Interviewer: How does an antibody grip a patch where acidic and basic side chains crowd around exposed hydrophobic ones? That is the problem on this DksA C4-type domain-containing protein from Vibrionaceae.

The target sequence is: MSTNVENEIDLVQAQNALNEIINDQRSAIKSTKEAISNSSEMQRQADPIDTSYGTTEMQLNTSLIRKAEQTILACQASLKYIRDKEYGLCRSCWDEIEVSRLKTAPYLTHCSSCSQDQALVGRHVAQAR

The starting antibody Fv is: VH: EVQLVQSGAEVKKPGASVKVSCKASGYTFTTYAIHWVRQAPGQGLEWMGRIRPDSGKTNYAQKFQGRVTMTRDTSISTAYMELSRLRSDDTAVYYCARNYLDYWGQGTLVTVSS VL: QSVLTQPPSVSEAPRQRVTISCSGSSSNIARVDVHWYQQLPGKAPKLLIYYNSRRAAGVSDRFSGSKSGTSASLAISGLQSEDEADYYCAAFDFSLYAVVFGGGTKLTVL

In silico complex, binder last:
């Protein structure tokens, strides 16, 4: 029981693209963790002013790792959706996600209309009082 | 303002067909799926299927497969649901609704009796 | 037979709080957003809660929704007589490849 979106999308290509993104993000995490390790060693040897520069760089690098981990999780969820024959369904309106959007961002879980609607609702909630 | 306006009530005999219309206004008709949901007297809501107006693609509930046909005319922003080989237990109010069922038509009573 | 299970009825005194459960499964509620609808007597259903917990335009903040695992819940506080209605949850079921509703819950305010 597959969706028509899955029939129109080359699922092998989507699977390959998702795995390539995961691999790229894992490499970025490895490089960033090495940068954190090097900065920690420099910080232990530096005076307090140098420590403040190291702390800011540490915070940026930690944020980059978290973003990369989030991307990996989204890709892994999408690979599971492909295996379960659930790929390409908008989780909010339960309709098909646009094929062109999935080709460029294969980890998407929402169609453009639902993504846009969520932003508009946030603004209107503040005004409806 | 978004509105879905349905055709009027119908009385049919068993074995006949009925075609209910749903005219949309207040938004771009081709943007969102149109769903059909029915409700027998004193009963809950029952999803029948949906149509994407941009492509005409349909998804029918298994119970109605082979008896229901959903179509649309984008030039007049109108969706249609046709149910064939009517039985007395098809007596219900039939609703159209768009998207994640955020807007509903007023309902169309279809009575099937001999 | 509804795929999503709701209590057939609930009742409570005015100004009190009630919750309405919606029990599903890993093939539906666990995977997609849940929406809730209010149906006043003789009227078409109306969107009440969408995306699990967001209130539709014009809906009082006395209404709230939540989702956890395979279940969703609608809560109504400060009950008023105009809250008497049927309430339905809805989701998508990947096993049936269809939109599914709960059986509906009739709320009575005593």
């Amino acid at each position: 029981m597959s969706t028509n979106v899955e029939n129109e999308i080359d699922l092998v290509q989507a699977q390959n693209a998702l795995n390539e993104i995961i691999n790229d993000q894992r490499s970025a995490i490895k490089s960033t963790k090495e940068a954190i390790s090097n900065s920690s060693e420099m910080q232990r040897q530096a005076d307090p002013i140098d420590t403040s520069y190291g702390t800011t760089e540490m915070q940026l690098n930690t944020s980059l790792i978290r973003k990369a981990e989030q991307t990996i999780l989204a890709c892994q969820a999408s690979l599971k959706y492909i295996r379960d024959k659930e790929y390409g369904l908008c989780r909010s309106c339960w309709d098909e996600i646009e094929v062109s959007r999935l080709k460029t961002a294969p980890y998407l879980t929402h169609c453009s209309s639902c993504s846009q609607d969520q932003a508009l609702v946030g603004r209107h909630v503040a005004q409806a009082r | 303002e978004v509105q879905l306006v349905q055709s009027g009530a119908e009385v049919k005999k068993p074995g006949a067909s009925v075609k209910v219309s749903c005219k949309a206004s207040g938004y771009t008709f081709t943007t969102y799926a149109i769903h059909w949901v029915r409700q027998a007297p004193g009963q809950g809501l029952e999803w029948m299927g949906r149509i994407r107006p941009d492509s005409g693609k349909t998804n029918y509930a298994q119970k109605f497969q082979g008896r229901v046909t959903m179509t649309r005319d984008t030039s007049i922003s109108t969706a249609y649901m046709e149910l064939s080989r009517l039985r007395s237990d098809d007596t219900a109010v039939y609703y159209c609704a768009r998207n994640y069922l955020d807007y509903w038509g007023q309902g169309t009573l279809v009575t099937v009796s001999s | 037979q509804s795929v999503l299970t709701q209590p057939p009825s609930v009742s409570e005194a005015p100004r009190q709080r009630v919750t309405i459960s919606c029990s599903g499964s890993s093939s539906n509620i666990a995977r997609v957003d849940v929406h809730w609808y209010q149906q006043l007597p003789g009227k078409a259903p109306k969107l009440l809660i969408y995306y699990n917990s967001r209130r539709a335009a014009g809906v009082s903040d006395r209404f709230s929704g939540s989702k956890s695992g395979t279940s969703a819940s609608l809560a109504i506080s400060g009950l008023q007589s105009e809250d008497e209605a049927d309430y339905y949850c809805a989701a998508f079921d990947f096993s049936l490849y269809a939109v599914v509703f709960g059986g509906g819950t009739k709320l009575t305010v005593l």

Designer: The structures and binding effects here are all predictions, with nothing made or measured. Numbering is sequential along each chain. H: and L: mark the antibody's heavy and light chains, and target residues have no prefix. Each mutant is compared with the parent, the best design so far.

Interviewer: In CDR-L3, neither L:Ser95 nor L:Leu96 has a steady target contact. What's the verdict on L:Ser95 to Leu with L:Leu96 to Ile?

Designer: Neutral, as predicted, so the parent stays. L:Leu95 only grazes Met1 and L:Ile96 finds no lasting partner, so the hydrophobic side chains probably bury little.

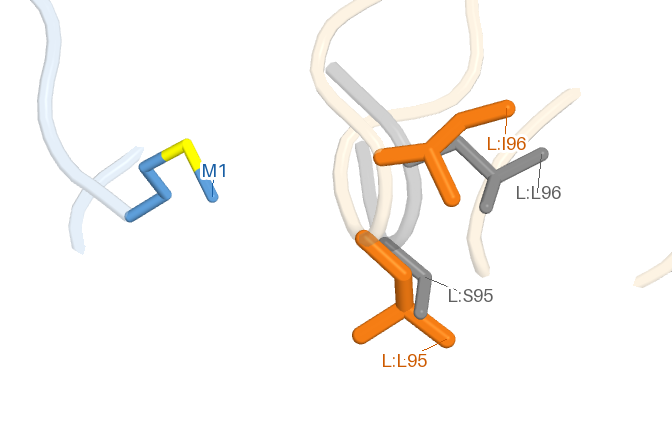
L:Ser95 to Leu and L:Leu96 to Ile beside Met1, with old side chains gray, new ones orange and target residues blue. The close-ups each come from a single predicted structure, whose polar contacts are dashed; the discussion ignores those that don't recur across predictions.

Interviewer: Framework residue L:Tyr50 has no steady contact, while L:Phe92 rests against Leu89 and Trp94. Does L:Tyr50 to Met with L:Phe92 to Val hold the target more firmly?

Designer: No, far less firmly, by prediction. The complex can't be placed reliably, so the new contacts are unknown. Losing the ring against Trp94 may matter, but the mutations can't be separated.

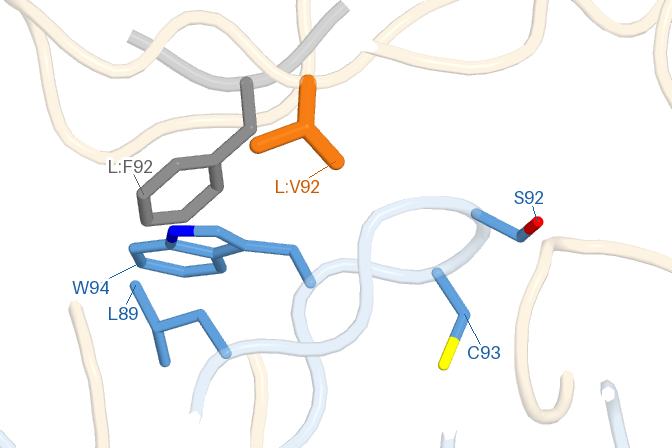
L:Phe92 to Val, with Leu89, Ser92, Cys93 and Trp94.

Interviewer: H:Lys57 in CDR-H2 forms a salt bridge with Glu96. Would H:Lys57 to Arg, plus L:Phe92 to Tyr against Leu89 and Trp94, bind weaker or stronger?

Designer: Stronger, the prediction says, and this becomes the parent. H:Arg57 bridges Glu8 as well as Glu96, plausibly through its broader charged group. L:Tyr92 keeps the aromatic packing, and L:Tyr97 gains hydrogen bonds to the backbone of Met1 and Lys85. Neither mutation can take sole credit.

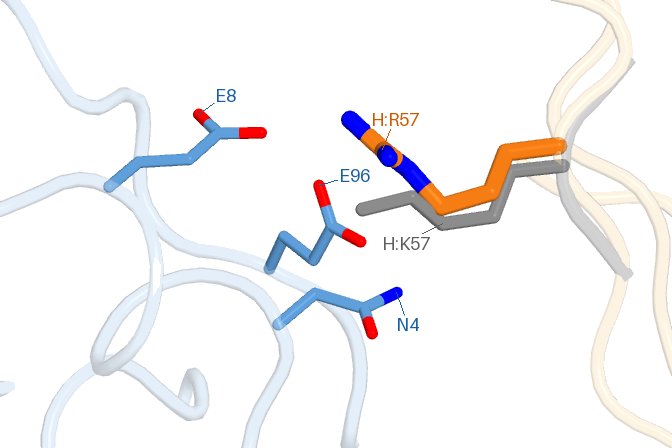
H:Lys57 to Arg, with Asn4, Glu8 and Glu96.

Interviewer: H:Arg50 pairs with Asp95. L:Tyr97 makes those backbone bonds and lies along Met1, Ser2 and Thr3. Is H:Arg50 to Pro with L:Tyr97 to Gln beneficial, detrimental or neutral?

Designer: Severely detrimental, as modelled. Neither replacement keeps a steady contact, and the bridge from H:Arg57 to Glu8 goes too. Proline has no charge and glutamine no ring, so either could be responsible.

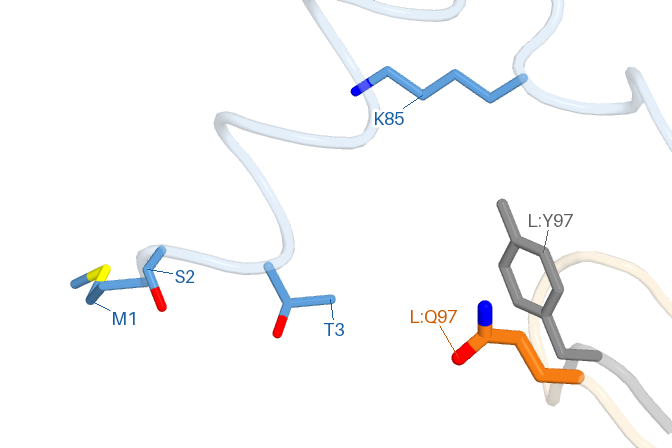
L:Tyr97 to Gln, with Met1, Ser2, Thr3 and Lys85.

Interviewer: H:Arg52 also forms a salt bridge with Asp95. Is H:Arg52 to Leu expected to enhance affinity or reduce it?

Designer: It's expected to reduce it. Leucine settles against Glu96 but cannot pair with a carboxylate, which suggests this acidic loop needs positive charge opposite it.

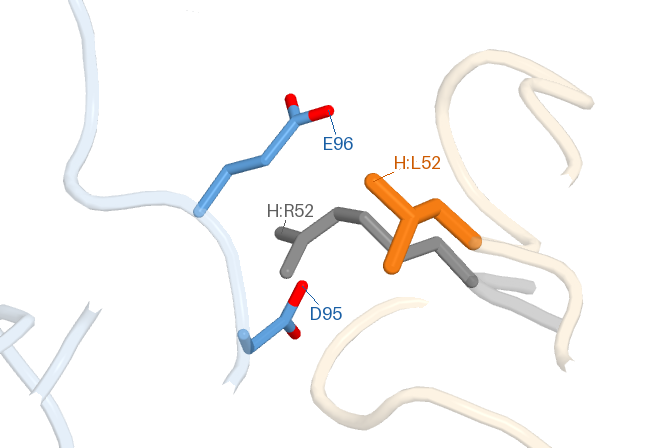
H:Arg52 to Leu, with Asp95 and Glu96.

Interviewer: L:Tyr51 in CDR-L2 contacts Ser92 and Gln118 and hydrogen-bonds to Asp117, while L:Ala91 just brushes Trp94. Would L:Tyr51 to Asn with L:Ala91 to Met raise or lower binding?

Designer: Lower it sharply, by prediction, and no dependable binding mode emerges. Asparagine may fall short of Asp117, or methionine may crowd Trp94, but those are guesses.

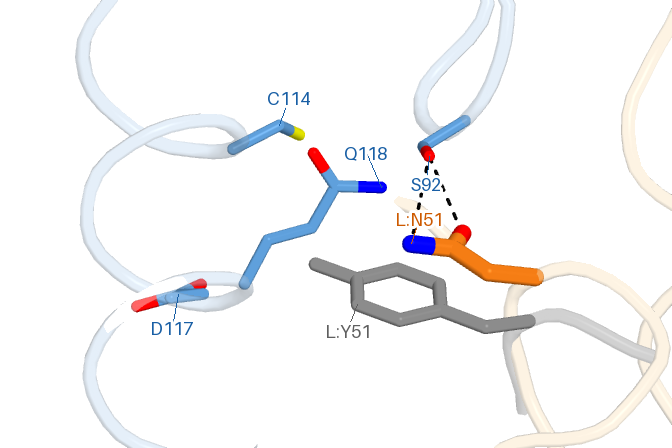
L:Tyr51 to Asn, with Ser92, Cys114, Asp117 and Gln118.

Interviewer: H:Tyr100 in CDR-H3 sits against Cys93 and hydrogen-bonds to Asp117. Your verdict on H:Tyr100 to Ser?

Designer: Neutral in the prediction, so the parent keeps tyrosine. Serine still touches Cys93 but loses the bond to Asp117. Apparently the ring and that bond add little.

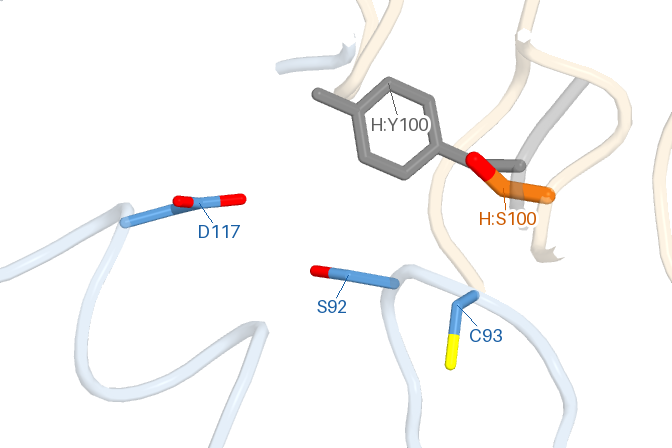
H:Tyr100 to Ser, with Ser92, Cys93 and Asp117.

Interviewer: L:Arg54 in CDR-L2 leans on Val121. I'm curious whether L:Arg54 to Gln leaves the target more firmly bound.

Designer: Yes, more firmly, as computed, and it becomes the parent. Glutamine keeps the Val121 contact, while L:Asp33 gains a salt bridge with Arg123. Removing a positive charge may let that target arginine come closer.

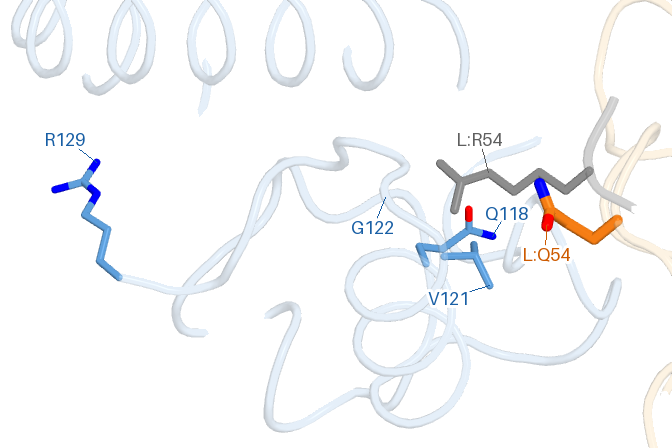
L:Arg54 to Gln, with Gln118, Val121, Gly122 and Arg129.

Interviewer: L:Tyr97 in CDR-L3 still holds the target's N-terminus and the Lys85 backbone. Would L:Tyr97 to Thr bind weaker or stronger?

Designer: It's predicted to be much weaker. Threonine retains only packing against Met1, and the Arg123 bridge disappears. It has a hydroxyl, but probably too short a reach to make tyrosine's hydrogen bonds.

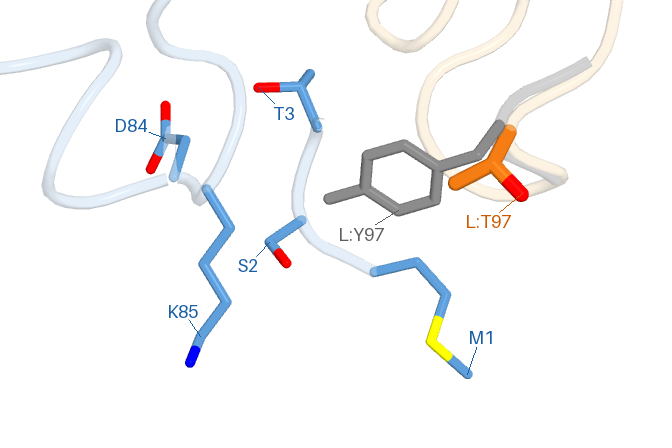
L:Tyr97 to Thr, with Met1, Ser2, Thr3 and Lys85.

Interviewer: In this parent H:Tyr100 contacts just Cys93, and L:Leu96 skims Met1. Choose a label for H:Tyr100 to Trp with L:Leu96 to Arg: beneficial, detrimental or neutral.

Designer: Detrimental, with a large predicted drop. Tryptophan touches Cys114 as well as Cys93, arginine finds no steady partner, and the Arg123 bridge is lost. Either bulk or charge could be at fault; the contacts don't settle it.

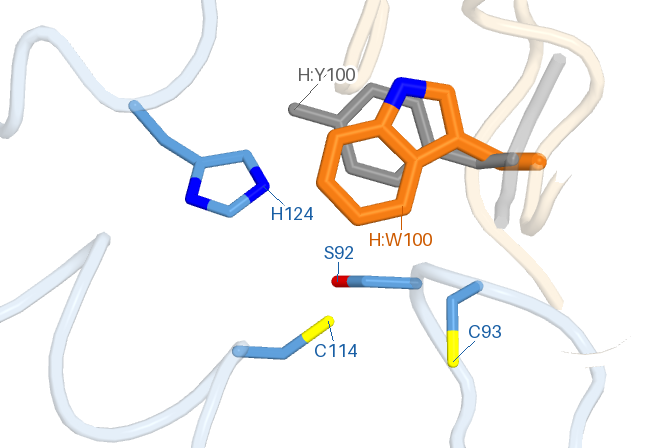
H:Tyr100 to Trp, with Ser92, Cys93, Cys114 and His124.

Interviewer: L:Asp33 in CDR-L1 hydrogen-bonds to Ser92 and pairs with Arg123, while its backbone bonds to Arg91 and Trp94. Is L:Asp33 to Tyr expected to enhance or reduce affinity?

Designer: It's expected to reduce it greatly. The backbone bonds survive, and tyrosine reaches His110 and Gln118, but the Ser92 hydrogen bond and the salt bridge go. The new contacts seem a poor substitute for a small, well-placed carboxylate.

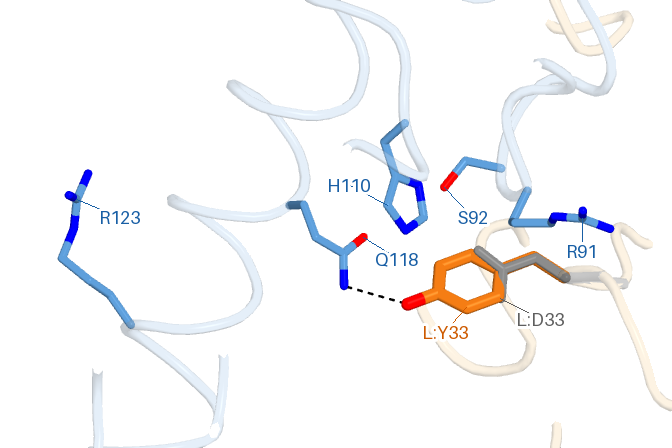
L:Asp33 to Tyr, with Arg91, Ser92, His110, Gln118 and Arg123.

Interviewer: Its neighbor L:Val32 nestles against Arg91 and Trp94. Would L:Val32 to Tyr, with L:Tyr97 to Leu at the target's N-terminus, raise or lower binding?

Designer: Lower it greatly, according to the prediction. L:Tyr32 hydrogen-bonds to Glu86 and Arg91 but leaves Trp94, and L:Leu97 touches only Met1. The salt bridges from H:Arg52 to Glu96 and H:Arg57 to Glu8 also break, hinting at a wider shift.

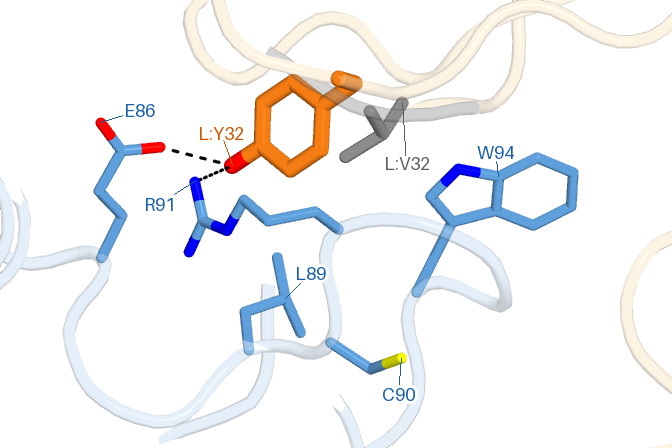
L:Val32 to Tyr, with Glu86, Leu89, Arg91 and Trp94.

Interviewer: And the verdict on L:Tyr97 to Leu alone, replacing the ring that spans Met1 to Thr3 and bonds to Lys85?

Designer: Strongly detrimental, as predicted. Leucine again keeps only Met1, so hydrophobicity seems insufficient without tyrosine's length and hydroxyl. This mutation could explain the previous result by itself, leaving L:Val32 to Tyr unjudged.

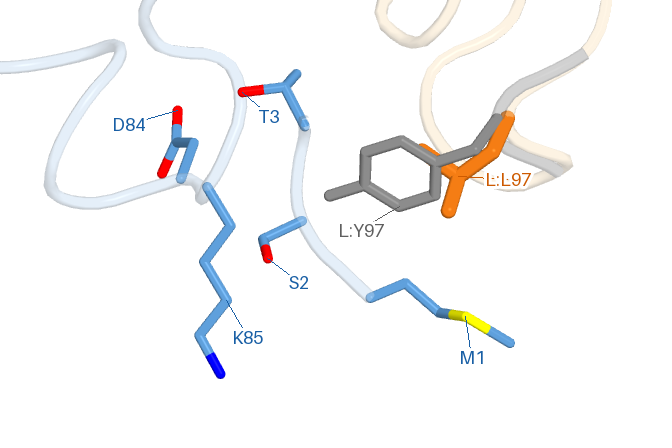
L:Tyr97 to Leu, with Met1, Ser2, Thr3 and Lys85.

Interviewer: Does L:Val32 to Leu, at that contact with Arg91 and Trp94, hold the target more firmly?

Designer: No, far less firmly in the model. Leucine touches the same residues, so its own contacts don't explain it. However, L:Phe94 loses Arg91 and H:Arg57 loses Glu8, so the longer side chain may nudge the target out of position.

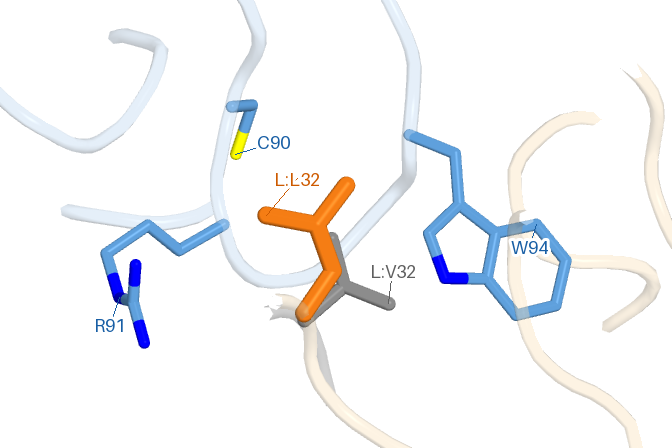
L:Val32 to Leu, with Cys90, Arg91 and Trp94.

Interviewer: H:Tyr100 lies against Cys93, and L:Asn52 in CDR-L2 grazes Arg123. Would H:Tyr100 to Asn with L:Asn52 to Thr bind weaker or stronger?

Designer: Weaker, by prediction. H:Asn100 keeps Cys93, but L:Thr52 has no steady contact and the Arg123 bridge is gone. Serine's tolerance at H:100 in an earlier parent makes me suspect L:Thr52, though this mutant doesn't isolate it.

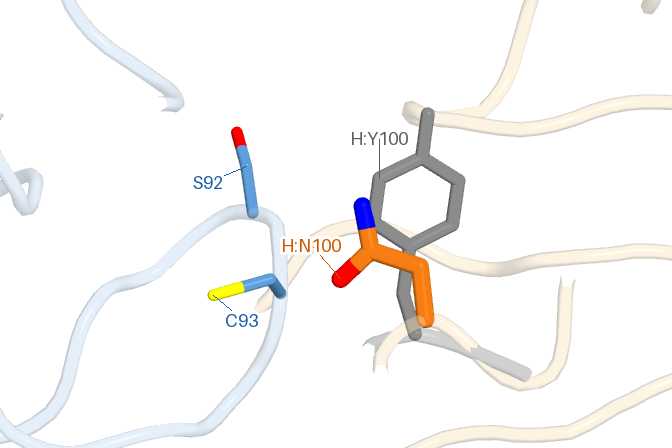
H:Tyr100 to Asn, with Ser92 and Cys93.

Interviewer: L:Phe94 in CDR-L3 covers Glu86, Leu89 and Arg91. Which label fits L:Phe94 to Ile: beneficial, detrimental or neutral?

Designer: Detrimental, as computed. Isoleucine retains only Glu86, and L:Tyr97 loses its bond to Met1. A flat ring probably spans this surface better than a branched chain.

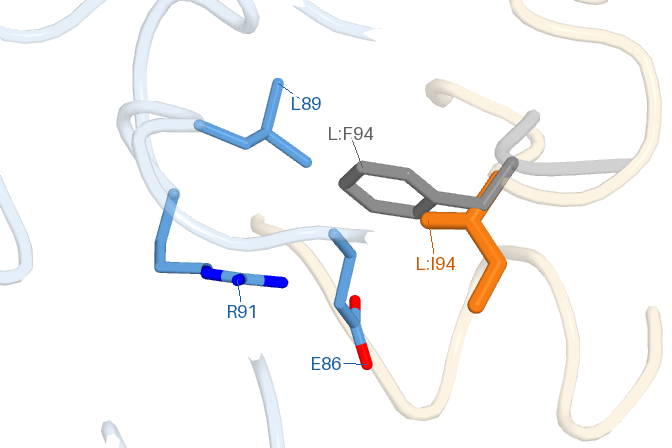
L:Phe94 to Ile, with Glu86, Leu89 and Arg91.

Interviewer: Which design comes out best overall?

Designer: The one carrying H:Lys57 to Arg, L:Phe92 to Tyr and L:Arg54 to Gln. It is predicted to bind far better than the start, with moderate confidence in the modelled interface.

Its sequence is: VH: EVQLVQSGAEVKKPGASVKVSCKASGYTFTTYAIHWVRQAPGQGLEWMGRIRPDSGRTNYAQKFQGRVTMTRDTSISTAYMELSRLRSDDTAVYYCARNYLDYWGQGTLVTVSS VL: QSVLTQPPSVSEAPRQRVTISCSGSSSNIARVDVHWYQQLPGKAPKLLIYYNSQRAAGVSDRFSGSKSGTSASLAISGLQSEDEADYYCAAYDFSLYAVVFGGGTKLTVL

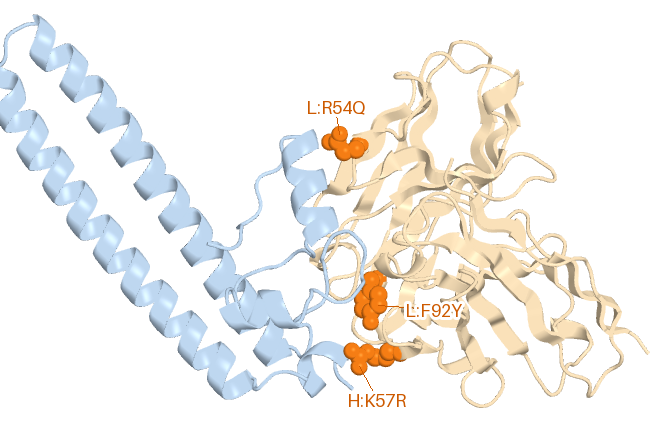
The whole final complex, with the target pale blue, the binder pale orange and side chains that differ from the start as orange spheres.

Interviewer: So what does this target want from a binder?

Designer: The predictions favor a close fit around the loop from Leu89 to Trp94: aromatic rings at L:92 and L:94, compact valine at L:32, and aspartate at L:33 to engage Ser92 and Arg123. They favor tyrosine at L:97 for the N-terminus and Lys85 backbone, and glutamine over arginine at L:54.

Opposite Asp95, Glu96 and Glu8, they favor arginines at H:50, H:52 and H:57, though only H:52 is changed on its own. L:Tyr51 against Asp117 looks worth keeping, with similar caution. H:100 tolerates serine, and extra hydrophobicity at L:95 brings no evident gain.

They argue against enlarging L:32 or L:33, trading the CDR-L3 rings for shorter side chains, or removing positive charge opposite the acidic loop. New contacts alone are no guide, since several mutants gain them while losing predicted binding.